Substitutions in a minibinder against an aldolase, worked through one by one

The target is 2-dehydro-3-deoxyphosphogluconate aldolase from Actinomycetota; the sequence shown may be one domain of it.

Target sequence: MASNNSEVSFDSGLVGIIRTKTADEARSAASALIAAGVDVIEFTTTTPAVFDLIEEFSSDTSNKYVHVGLGTAMTRAHVLSGKDAGAKFVISPHVSQEVIEATKQAGLISIPGVASPTEVADALRFGADMLKFFPASSLGPNYLKSVRDPFPGNTWMATGGISIDTVEEWVLAGVSGFGLGSPLLSGGLAEIPNRVAEFKRAIANAKAK

Starting binder, a minibinder of 74 residues: MEEKNLYILNIDPDGDYVAYRLVNERFKPKFRAETEEEFIKKLEEEGIITEEEIEEFRKKFKDGTGAYLVRARR

Predicted starting complex, target first:
């Protein structure tokens, strides 16, 4: 059943990626990111109780500004479970026709990971809504510029190894947002507000140029 | 992480000031206020910030981009 899934936005420019060893760690990290102003939260299938966490955060009316989704989706079953839990988007590390088509059939936003022109072309042909450039730091922003030249009119998210000092280069290369796990989370809960503010400021400054 | 009196203070997209308290491993909204003065008053009443911390709080939110983490001593 189709839904109004085109409304996932990156007002903050950030997707908070929750990949933790326990559900309690996931709760504290996700809620701290939300409190700090991150408006897109991705819970990965590698995190314990992922579908329960998606349901918990997506059904909480205090999170009305927050888009909750599923990451590391590998199968149609992952997509369907994410839909049932209330996910609004599905992110995968790879281009899978099965995952992309299941996501679109479920009325959700599809954001597959791509690293090459063939993968971009395939993702778009299968119905991807946005493109995750992954692993970003290994490939570099100059490579992204080259890859995206033949594919205008698409929205790009850089994920993997992004540091604060490279945000400007990525924005100038055409990135609209960033998927961030450890850059936001690795310093513990106490660091999250400052790290979110620093990334948001860096993104805003880069976009104003 | 181990601290039960940990708060995150921020302004939500509607412009309301919100205090989020860490409760049972999750930050949850505890209260909100429409103005900075009202918010500071509630923070003081709840023992969340000291008079010294008020100046730092005001500086953090002067440009509209900061979230503020505080450990309440009660």
């Amino acid at each position: 059943m189709a839904s109004n899934n085109s409304e996932v936005s990156f007002d903050s420019g950030l997707v908070g990626i929750i990949r933790t060893k326990t559900a309690d760690e996931a709760r504290s990290a996700a809620s701290a990111l939300i409190a700090a102003g991150v408006d897109v939260i991705e819970f990965t299938t590698t995190t314990p109780a992922v579908f329960d966490l998606i349901e918990e955060f997506s059904s909480d009316t205090s999170n009305k500004y927050v888009h909750v989704g599923l990451g590391t989706a590998m199968t149609r079953a992952h997509v369907l479970s994410g839909k049932d839990a209330g996910a609004k988007f599905v992110i995968s590390p790879h281009v899978s026709q099965e995952v992309i088509e299941a996501t679109k059939q479920a009325g959700l936003i599809s954001i597959p990971g791509v690293a090459s022109p063939t993968e971009v072309a395939d993702a778009l042909r299968f119905g991807a809504d946005m493109l995750k450039f992954f692993p970003a730091s290994s490939l570099g922003p100059n490579y992204l510029k080259s890859v995206r030249d033949p594919f205008p009119g698409n929205t790009w998210m850089a994920t993997g190894g992004i540091s604060i000092d490279t945000v400007e280069e990525w924005v100038l290369a055409g990135v609209s947002g960033f998927g961030l796990g450890s850059p936001l989370l690795s310093g513990g809960l106490a660091e999250i507000p400052n790290r979110v503010a620093e990334f948001k400021r860096a993104i805003a400054n880069a976009k104003a140029k | 992480m181990e601290e039960k009196n940990l708060y995150i203070l921020n302004i939500d997209p509607d412009g309301d000031y919100v205090a989020y308290r860490l409760v049972n491993e999750r930050f949850k909204p505890k209260f909100r206020a429409e103005t900075e003065e009202e918010f500071i008053k509630k923070l003081e009443e709840e023992g969340i910030i000291t008079e010294e911390e008020i100046e730092e709080f005001r500086k953090k939110f002067k440009d509209g981009t900061g979230a503020y983490l505080v450990r309440a001593r009660r």

Everything below, structures and outcomes alike, is computed by a structure prediction model; none of it has been tested by experiment.

1. Does asparagine 10 to glutamine compromise recognition of the target?
Prediction: Yes, recognition is compromised, and the working design stays as it was. Asn10 sits on the binder's first strand, where its side chain hydrogen-bonds to the backbone of the target's Ala35 and Ala36. Gln10 keeps the amide but is longer, and its hydrogen bonds move to the backbone of Ile34 and Ala35. Nearby, the binder's Glu25 loses its packing on the target's Asp24. The extra length probably suits this spot poorly.

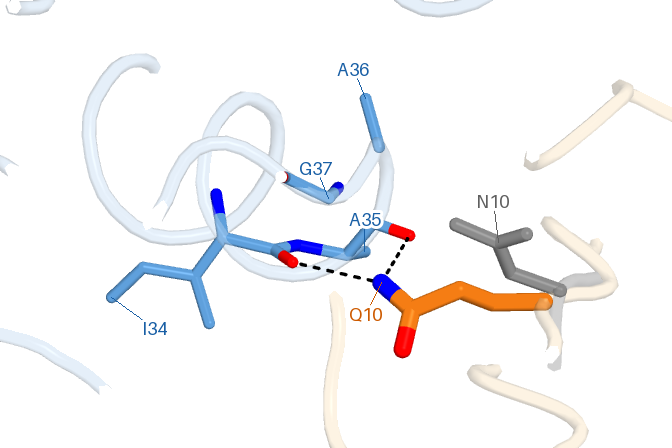
Asparagine 10 to glutamine, with the old side chain in gray, the new one in orange and the target's Ile34, Ala35, Ala36 and Gly37 in blue. The close-ups each come from a single predicted structure, whose polar contacts are dashed; the description keeps to bonds found in a majority of the models.

2. Is the isoleucine 8 to alanine variant predicted to be the better binder here?
Prediction: No, it is predicted worse, so Ile8 stays. This first-strand residue packs on the target's Ala32, Ala35 and Pro193, a greasy patch built from small side chains. Ala8 reaches only Pro193. The binder's Leu6 and Leu22 pick up contacts with Ala190 and Leu189, but these don't appear to compensate. The likely reason is size: alanine buries much less hydrophobic surface.

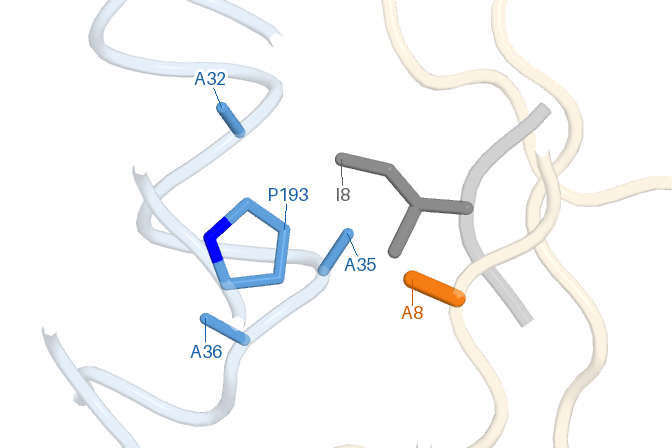
Isoleucine 8 to alanine, beside the target's Ala32, Ala35, Ala36 and Pro193.

3. Quick sanity check on proline 13 to valine: gain, loss, or wash?
Prediction: Loss, and the working design is unchanged. Pro13 lies in a binder loop and packs on the target's Tyr65. Val13 still packs on that tyrosine, so the direct contact survives. Farther off, the salt bridge between the binder's Asp63 and the target's Arg201 disappears. The contacts at position 13 do not explain the result; losing proline's stiff ring from the loop may play a part.

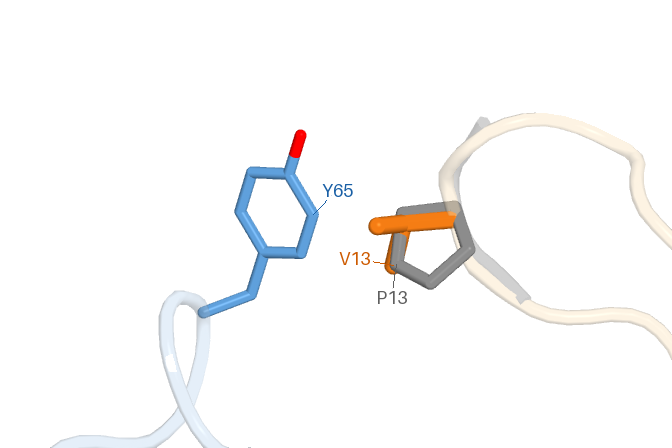
Proline 13 to valine, beside the target's Tyr65.

4. Does the variant combining aspartate 14 to tyrosine with alanine 67 to valine represent an improvement in binding to the target?
Prediction: No, a regression, and a large one; neither substitution is kept. Both residues sit in binder loops. Asp14 forms a salt bridge with the target's Lys64 and a hydrogen bond with Tyr65; Tyr14 only packs on those two. Val67 keeps Ala67's contacts with Ala36 and Pro193. The loss of charge pairing at position 14 may contribute, as may the added bulk at 67, but the pair cannot be separated here.

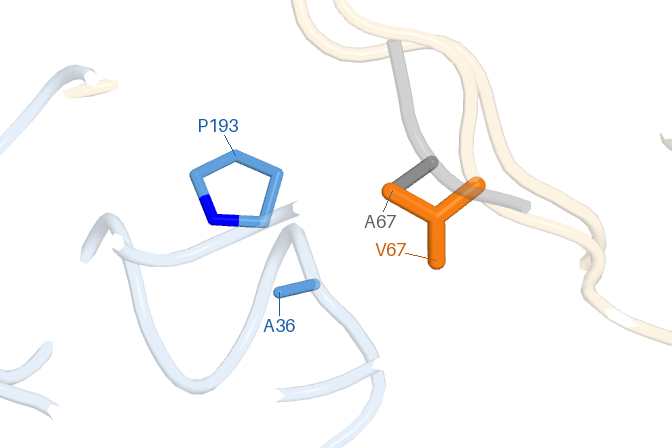
Alanine 67 to valine, beside the target's Ala36 and Pro193.

5. How would arginine 26 to methionine together with phenylalanine 27 to isoleucine change the interaction with the target?
Prediction: It would weaken it severely, and the working design keeps both original residues. They are neighbors on the binder's third strand. Arg26 forms salt bridges with the target's Glu56 and Asp60 and packs on Arg27 and Phe57. Phe27 packs on Ser31 and Ala32, while its backbone hydrogen-bonds to Ser31. The model finds no dependable placement for the variant, so its new contacts cannot be read. Methionine carries no charge to pair with those acids, which probably hurts, though the share due to Ile27 is unknown.

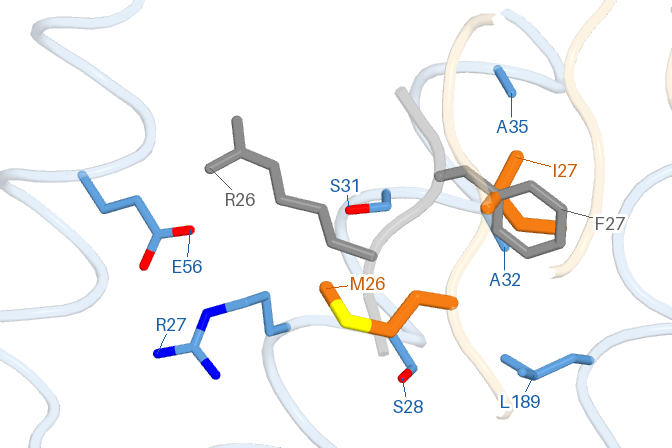
Arginine 26 to methionine and phenylalanine 27 to isoleucine, near target residues including Arg27, Ser31, Ala32 and Glu56.

6. Is the combination of isoleucine 8 to valine and proline 13 to valine a gain-of-affinity substitution?
Prediction: No, it reduces affinity by a wide margin, and both originals stay. Ile8 packs on the target's Ala32, Ala35 and Pro193; Pro13 packs on Tyr65. The predicted placement is too uncertain to show what either valine does. Valine at 13 was already predicted to be harmful alone, and this double variant falls further. Valine's smaller side chain at position 8 may add to the damage, but that change was not tried by itself.

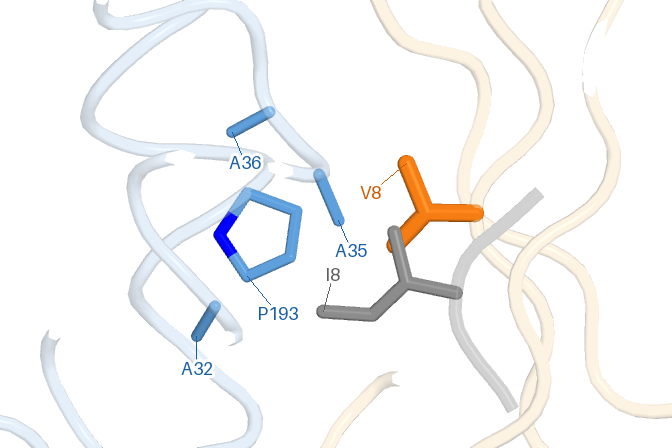
Isoleucine 8 to valine, beside the target's Ala32, Ala35, Ala36 and Pro193.

7. Does proline 13 to alanine compromise recognition of the target?
Prediction: Yes, recognition is compromised, and Pro13 remains in the working design. Ala13 still packs on the target's Tyr65, and the binder's Arg26 even gains a contact with Ser31. The listed contacts therefore don't account for the drop. Alanine and valine differ in size, yet both lack proline's ring, so a more flexible loop is a reasonable guess for both.

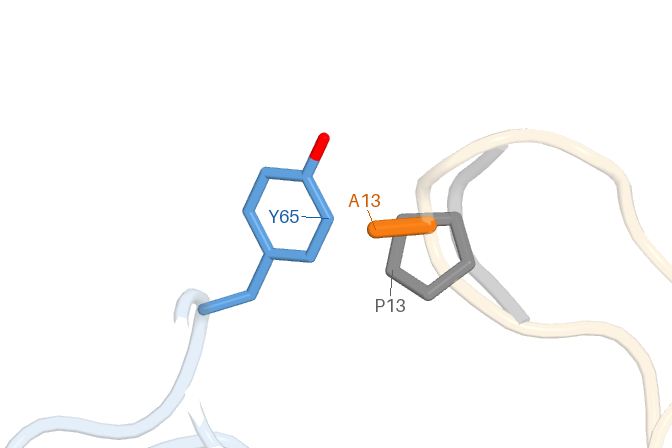
Proline 13 to alanine, beside the target's Tyr65.

8. Is the isoleucine 8 to leucine variant predicted to be the better binder here?
Prediction: No, it is predicted far worse, and Ile8 stays. Isoleucine packs on the target's Ala32, Ala35 and Pro193. Leucine is just as greasy and has the same number of atoms, but it branches at a different point. No reliable position emerges for the variant, so its contacts are unknown. The inference is that this patch is sensitive to side-chain shape as well as to hydrophobicity.

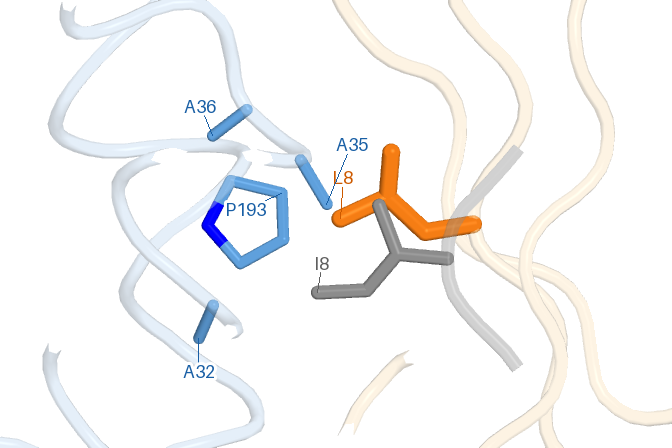
Isoleucine 8 to leucine, beside the target's Ala32, Ala35, Ala36 and Pro193.

9. Quick sanity check on aspartate 16 to asparagine plus tyrosine 68 to phenylalanine: gain, loss, or wash?
Prediction: Gain, and both substitutions enter the working design. Residue 16 is on the binder's second strand and residue 68 on its fourth. Neither has a steady contact with the target, before or after. Asn16 removes a negative charge and Phe68 removes a hydroxyl group, so any benefit is presumably indirect. The contacts do not explain it, and the two changes cannot be credited separately.

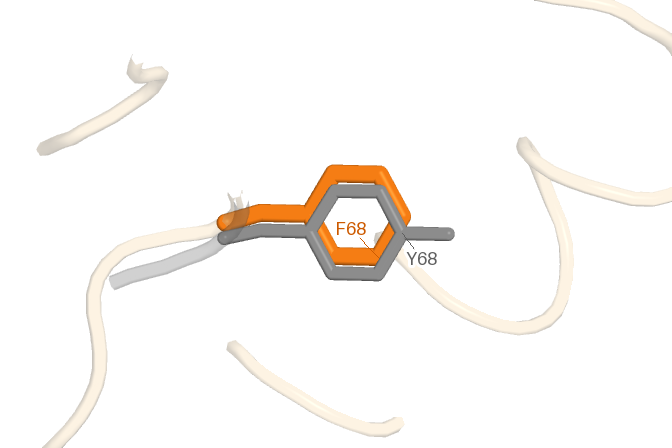
Tyrosine 68 to phenylalanine, with no target residue close enough to be drawn.

10. Does the asparagine 10 to glutamate variant represent an improvement in binding to the target?
Prediction: No, a regression, and a steep one; Asn10 stays. Its side chain hydrogen-bonds to the backbone of the target's Ala35 and Ala36. Glu10 is longer and replaces the neutral amide with a negative charge. The variant has no trustworthy placement, so its contacts can't be compared. The added charge is a likely problem, on top of the extra length that already looked unfavorable with glutamine.

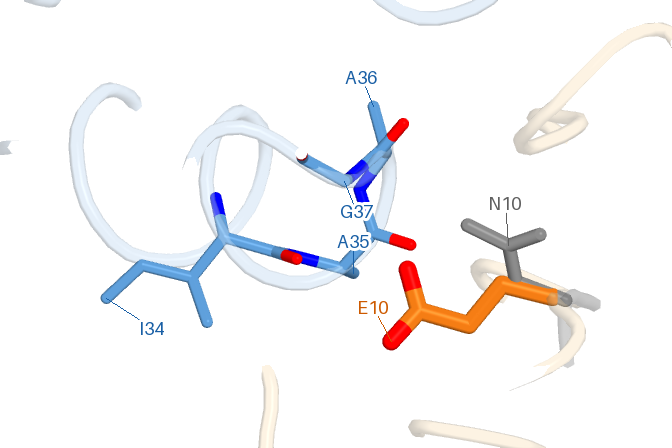
Asparagine 10 to glutamate, laid onto the earlier design's pose beside the target's Ile34, Ala35, Ala36 and Gly37.

11. How would leucine 69 to serine change the interaction with the target?
Prediction: It would strengthen it, and Ser69 joins the working design. Leu69, on the binder's fourth strand, packs on the target's Ala190 and Pro193. Ser69 still packs on both, and its side chain adds a hydrogen bond to the backbone of Ala190. The binder's Leu6 now packs on Leu189 and Ala190, and Phe27 on Leu189. A small polar side chain probably suits this spot because it gains a polar contact while leaving room for its neighbors.

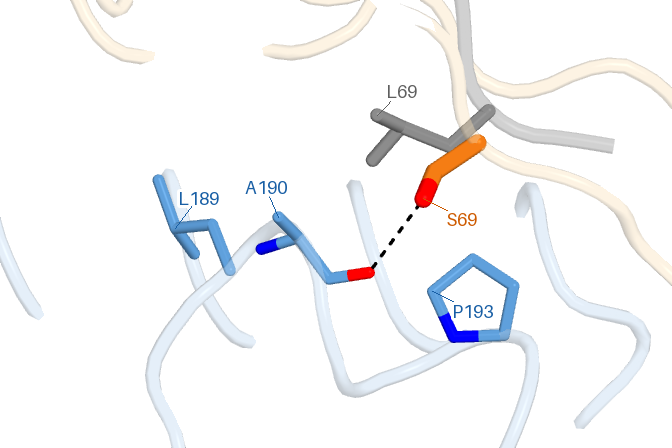
Leucine 69 to serine, beside the target's Leu189, Ala190 and Pro193.

12. Is arginine 71 to tyrosine a gain-of-affinity substitution?
Prediction: No, affinity is unchanged, and Arg71 is retained. At this fourth-strand position, arginine only grazes the target's Ala190. Tyr71 packs on it properly, but the salt bridge between the binder's Asp14 and the target's Lys64 is lost. The new aromatic contact may be offset by that loss, or may simply count for little.

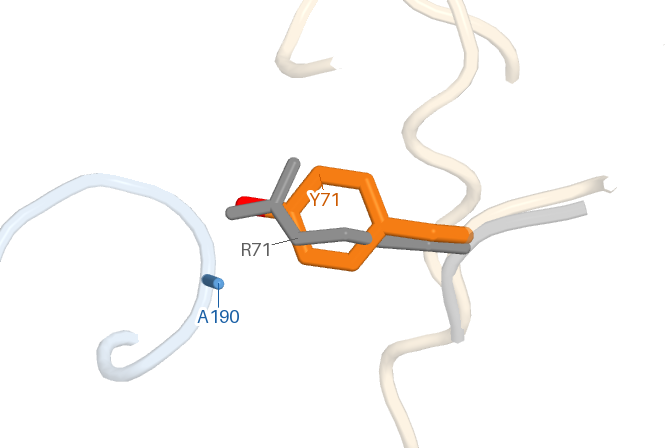
Arginine 71 to tyrosine, beside the target's Ala190.

13. Does threonine 65 to serine, made with arginine 71 to tyrosine, compromise recognition of the target?
Prediction: No, recognition is unaffected, and the working design stands. Thr65, in a binder loop, hydrogen-bonds to the target's Arg201. Ser65 keeps a hydroxyl group but makes only slight contact with Ala197 and Arg201. Tyr71 again packs on Ala190. The lost hydrogen bond seems to cost little in this pairing, though one change could be masking the other.

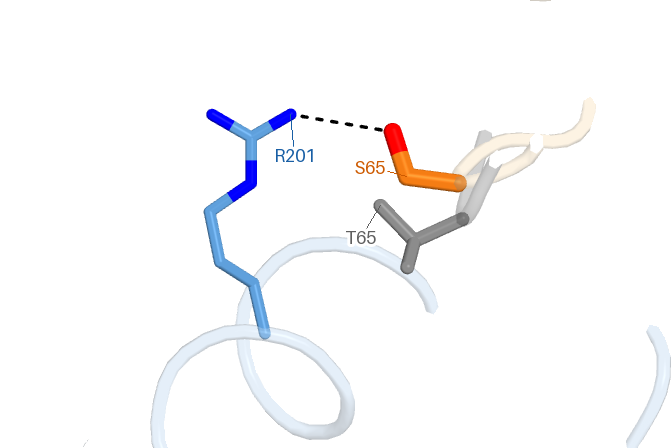
Threonine 65 to serine, beside the target's Arg201.

14. Is the variant with aspartate 63 to glutamate and arginine 71 to tyrosine predicted to be the better binder here?
Prediction: No, it is predicted comparable, so neither substitution is carried forward. Asp63 is on the binder's second helix and by now has only a light contact with the target's Arg201. Glu63 keeps the negative charge but has no steady contact at all. Tyr71 packs on Ala190 as before. Little was at stake at position 63, which fits the flat outcome.

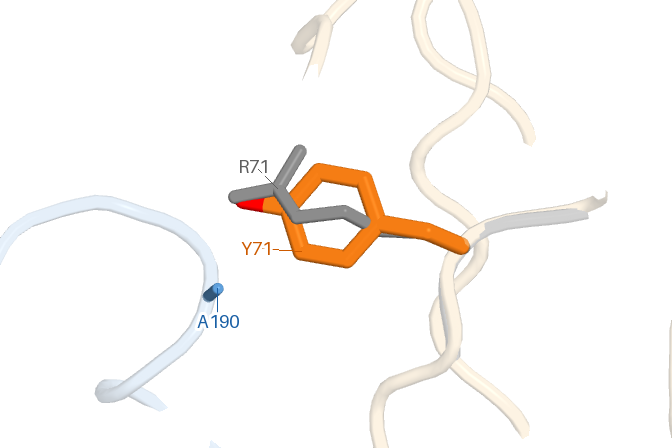
Arginine 71 to tyrosine, in the variant that also carries glutamate 63, beside the target's Ala190.

15. Quick sanity check on proline 29 to isoleucine with arginine 71 to tyrosine: gain, loss, or wash?
Prediction: Wash, and the working design does not change. Position 29, on the binder's third strand, has no steady contact with the target as either proline or isoleucine. Tyr71 packs on the target's Ala190 once more. With residue 29 away from the interface, a neutral result is unsurprising.

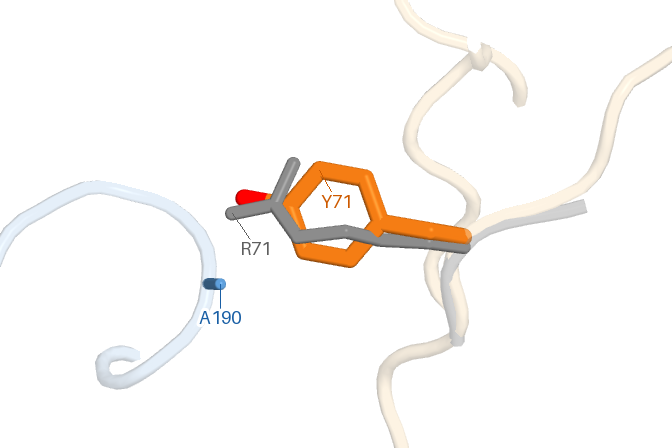
Arginine 71 to tyrosine, in the variant that also carries isoleucine 29, beside the target's Ala190.

16. Does the variant with aspartate 14 to lysine and glutamate 25 to tyrosine represent an improvement in binding to the target?
Prediction: No; binding is neither better nor worse, and both original loop residues stay. Lys14 gives up Asp14's salt bridge with the target's Lys64 and its hydrogen bond with Tyr65, leaving a faint contact with Tyr65. Tyr25 keeps the backbone hydrogen bond with Ser28 and packs on Asp24, Arg27 and Ser28, where Glu25 packed on Asp24 alone. The larger aromatic surface may balance the lost charge pairing, but the pair leaves this open.

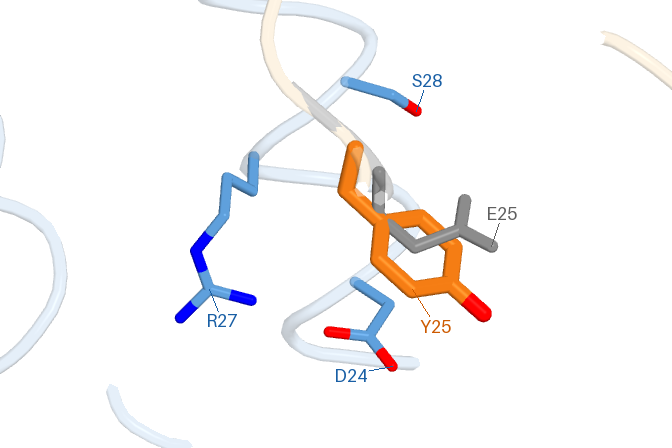
Glutamate 25 to tyrosine, beside the target's Asp24, Arg27 and Ser28.

17. How would leucine 22 to phenylalanine change the interaction with the target?
Prediction: It likely wouldn't change it, and Leu22 stays. On the binder's second strand, leucine has marginal contact with the target's Ser28 and Leu189. The larger Phe22 packs on both, and the backbone of the binder's Glu25 gains a hydrogen bond to Ser28. More contact does not bring a better predicted result here, and the contacts don't say why.

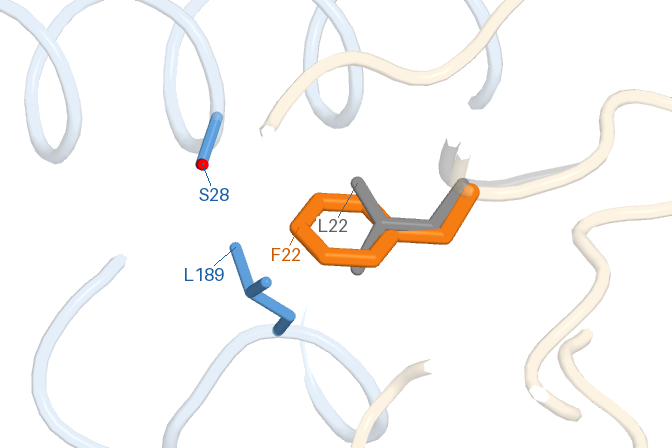
Leucine 22 to phenylalanine, beside the target's Ser28 and Leu189.

The overall best is the working design after leucine 69 to serine, which also carries Asn16 and Phe68. It is predicted to be far better than the starting binder.

Final binder: MEEKNLYILNIDPDGNYVAYRLVNERFKPKFRAETEEEFIKKLEEEGIITEEEIEEFRKKFKDGTGAFSVRARR

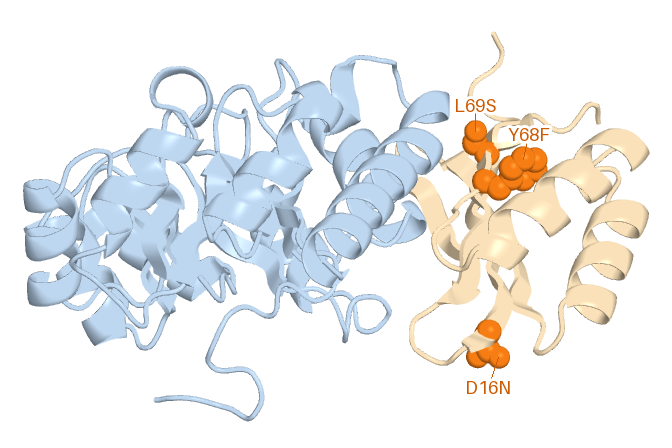
The whole final complex, with the target in pale blue, the binder in pale orange and the side chains that differ from the start as orange spheres.

What this target wants from a binder

The predictions favor a close match to the target's small side chains. Position 8 needs isoleucine against Ala32, Ala35 and Pro193: alanine and leucine both do worse, as does valine when paired with a change at 13. Position 10 needs a short, neutral amide that reaches the backbone of Ala35 and Ala36; avoid greater length or a negative charge. Proline is favored at 13, beside Tyr65. At 69, a small polar serine is preferred to leucine.

Arg26, facing the acidic Glu56 and Asp60, and Phe27, against Ser31 and Ala32, look worth keeping, though they were only replaced together. Position 14 is less clear: losing its salt bridge accompanies a large drop in one pair and no change in another. Extra bulk at 67 is suspect but never isolated. Asn16 and Phe68 help as a pair, away from the interface. Added aromatic contact at 22 or 71 brings no predicted gain, so contact alone is a poor guide.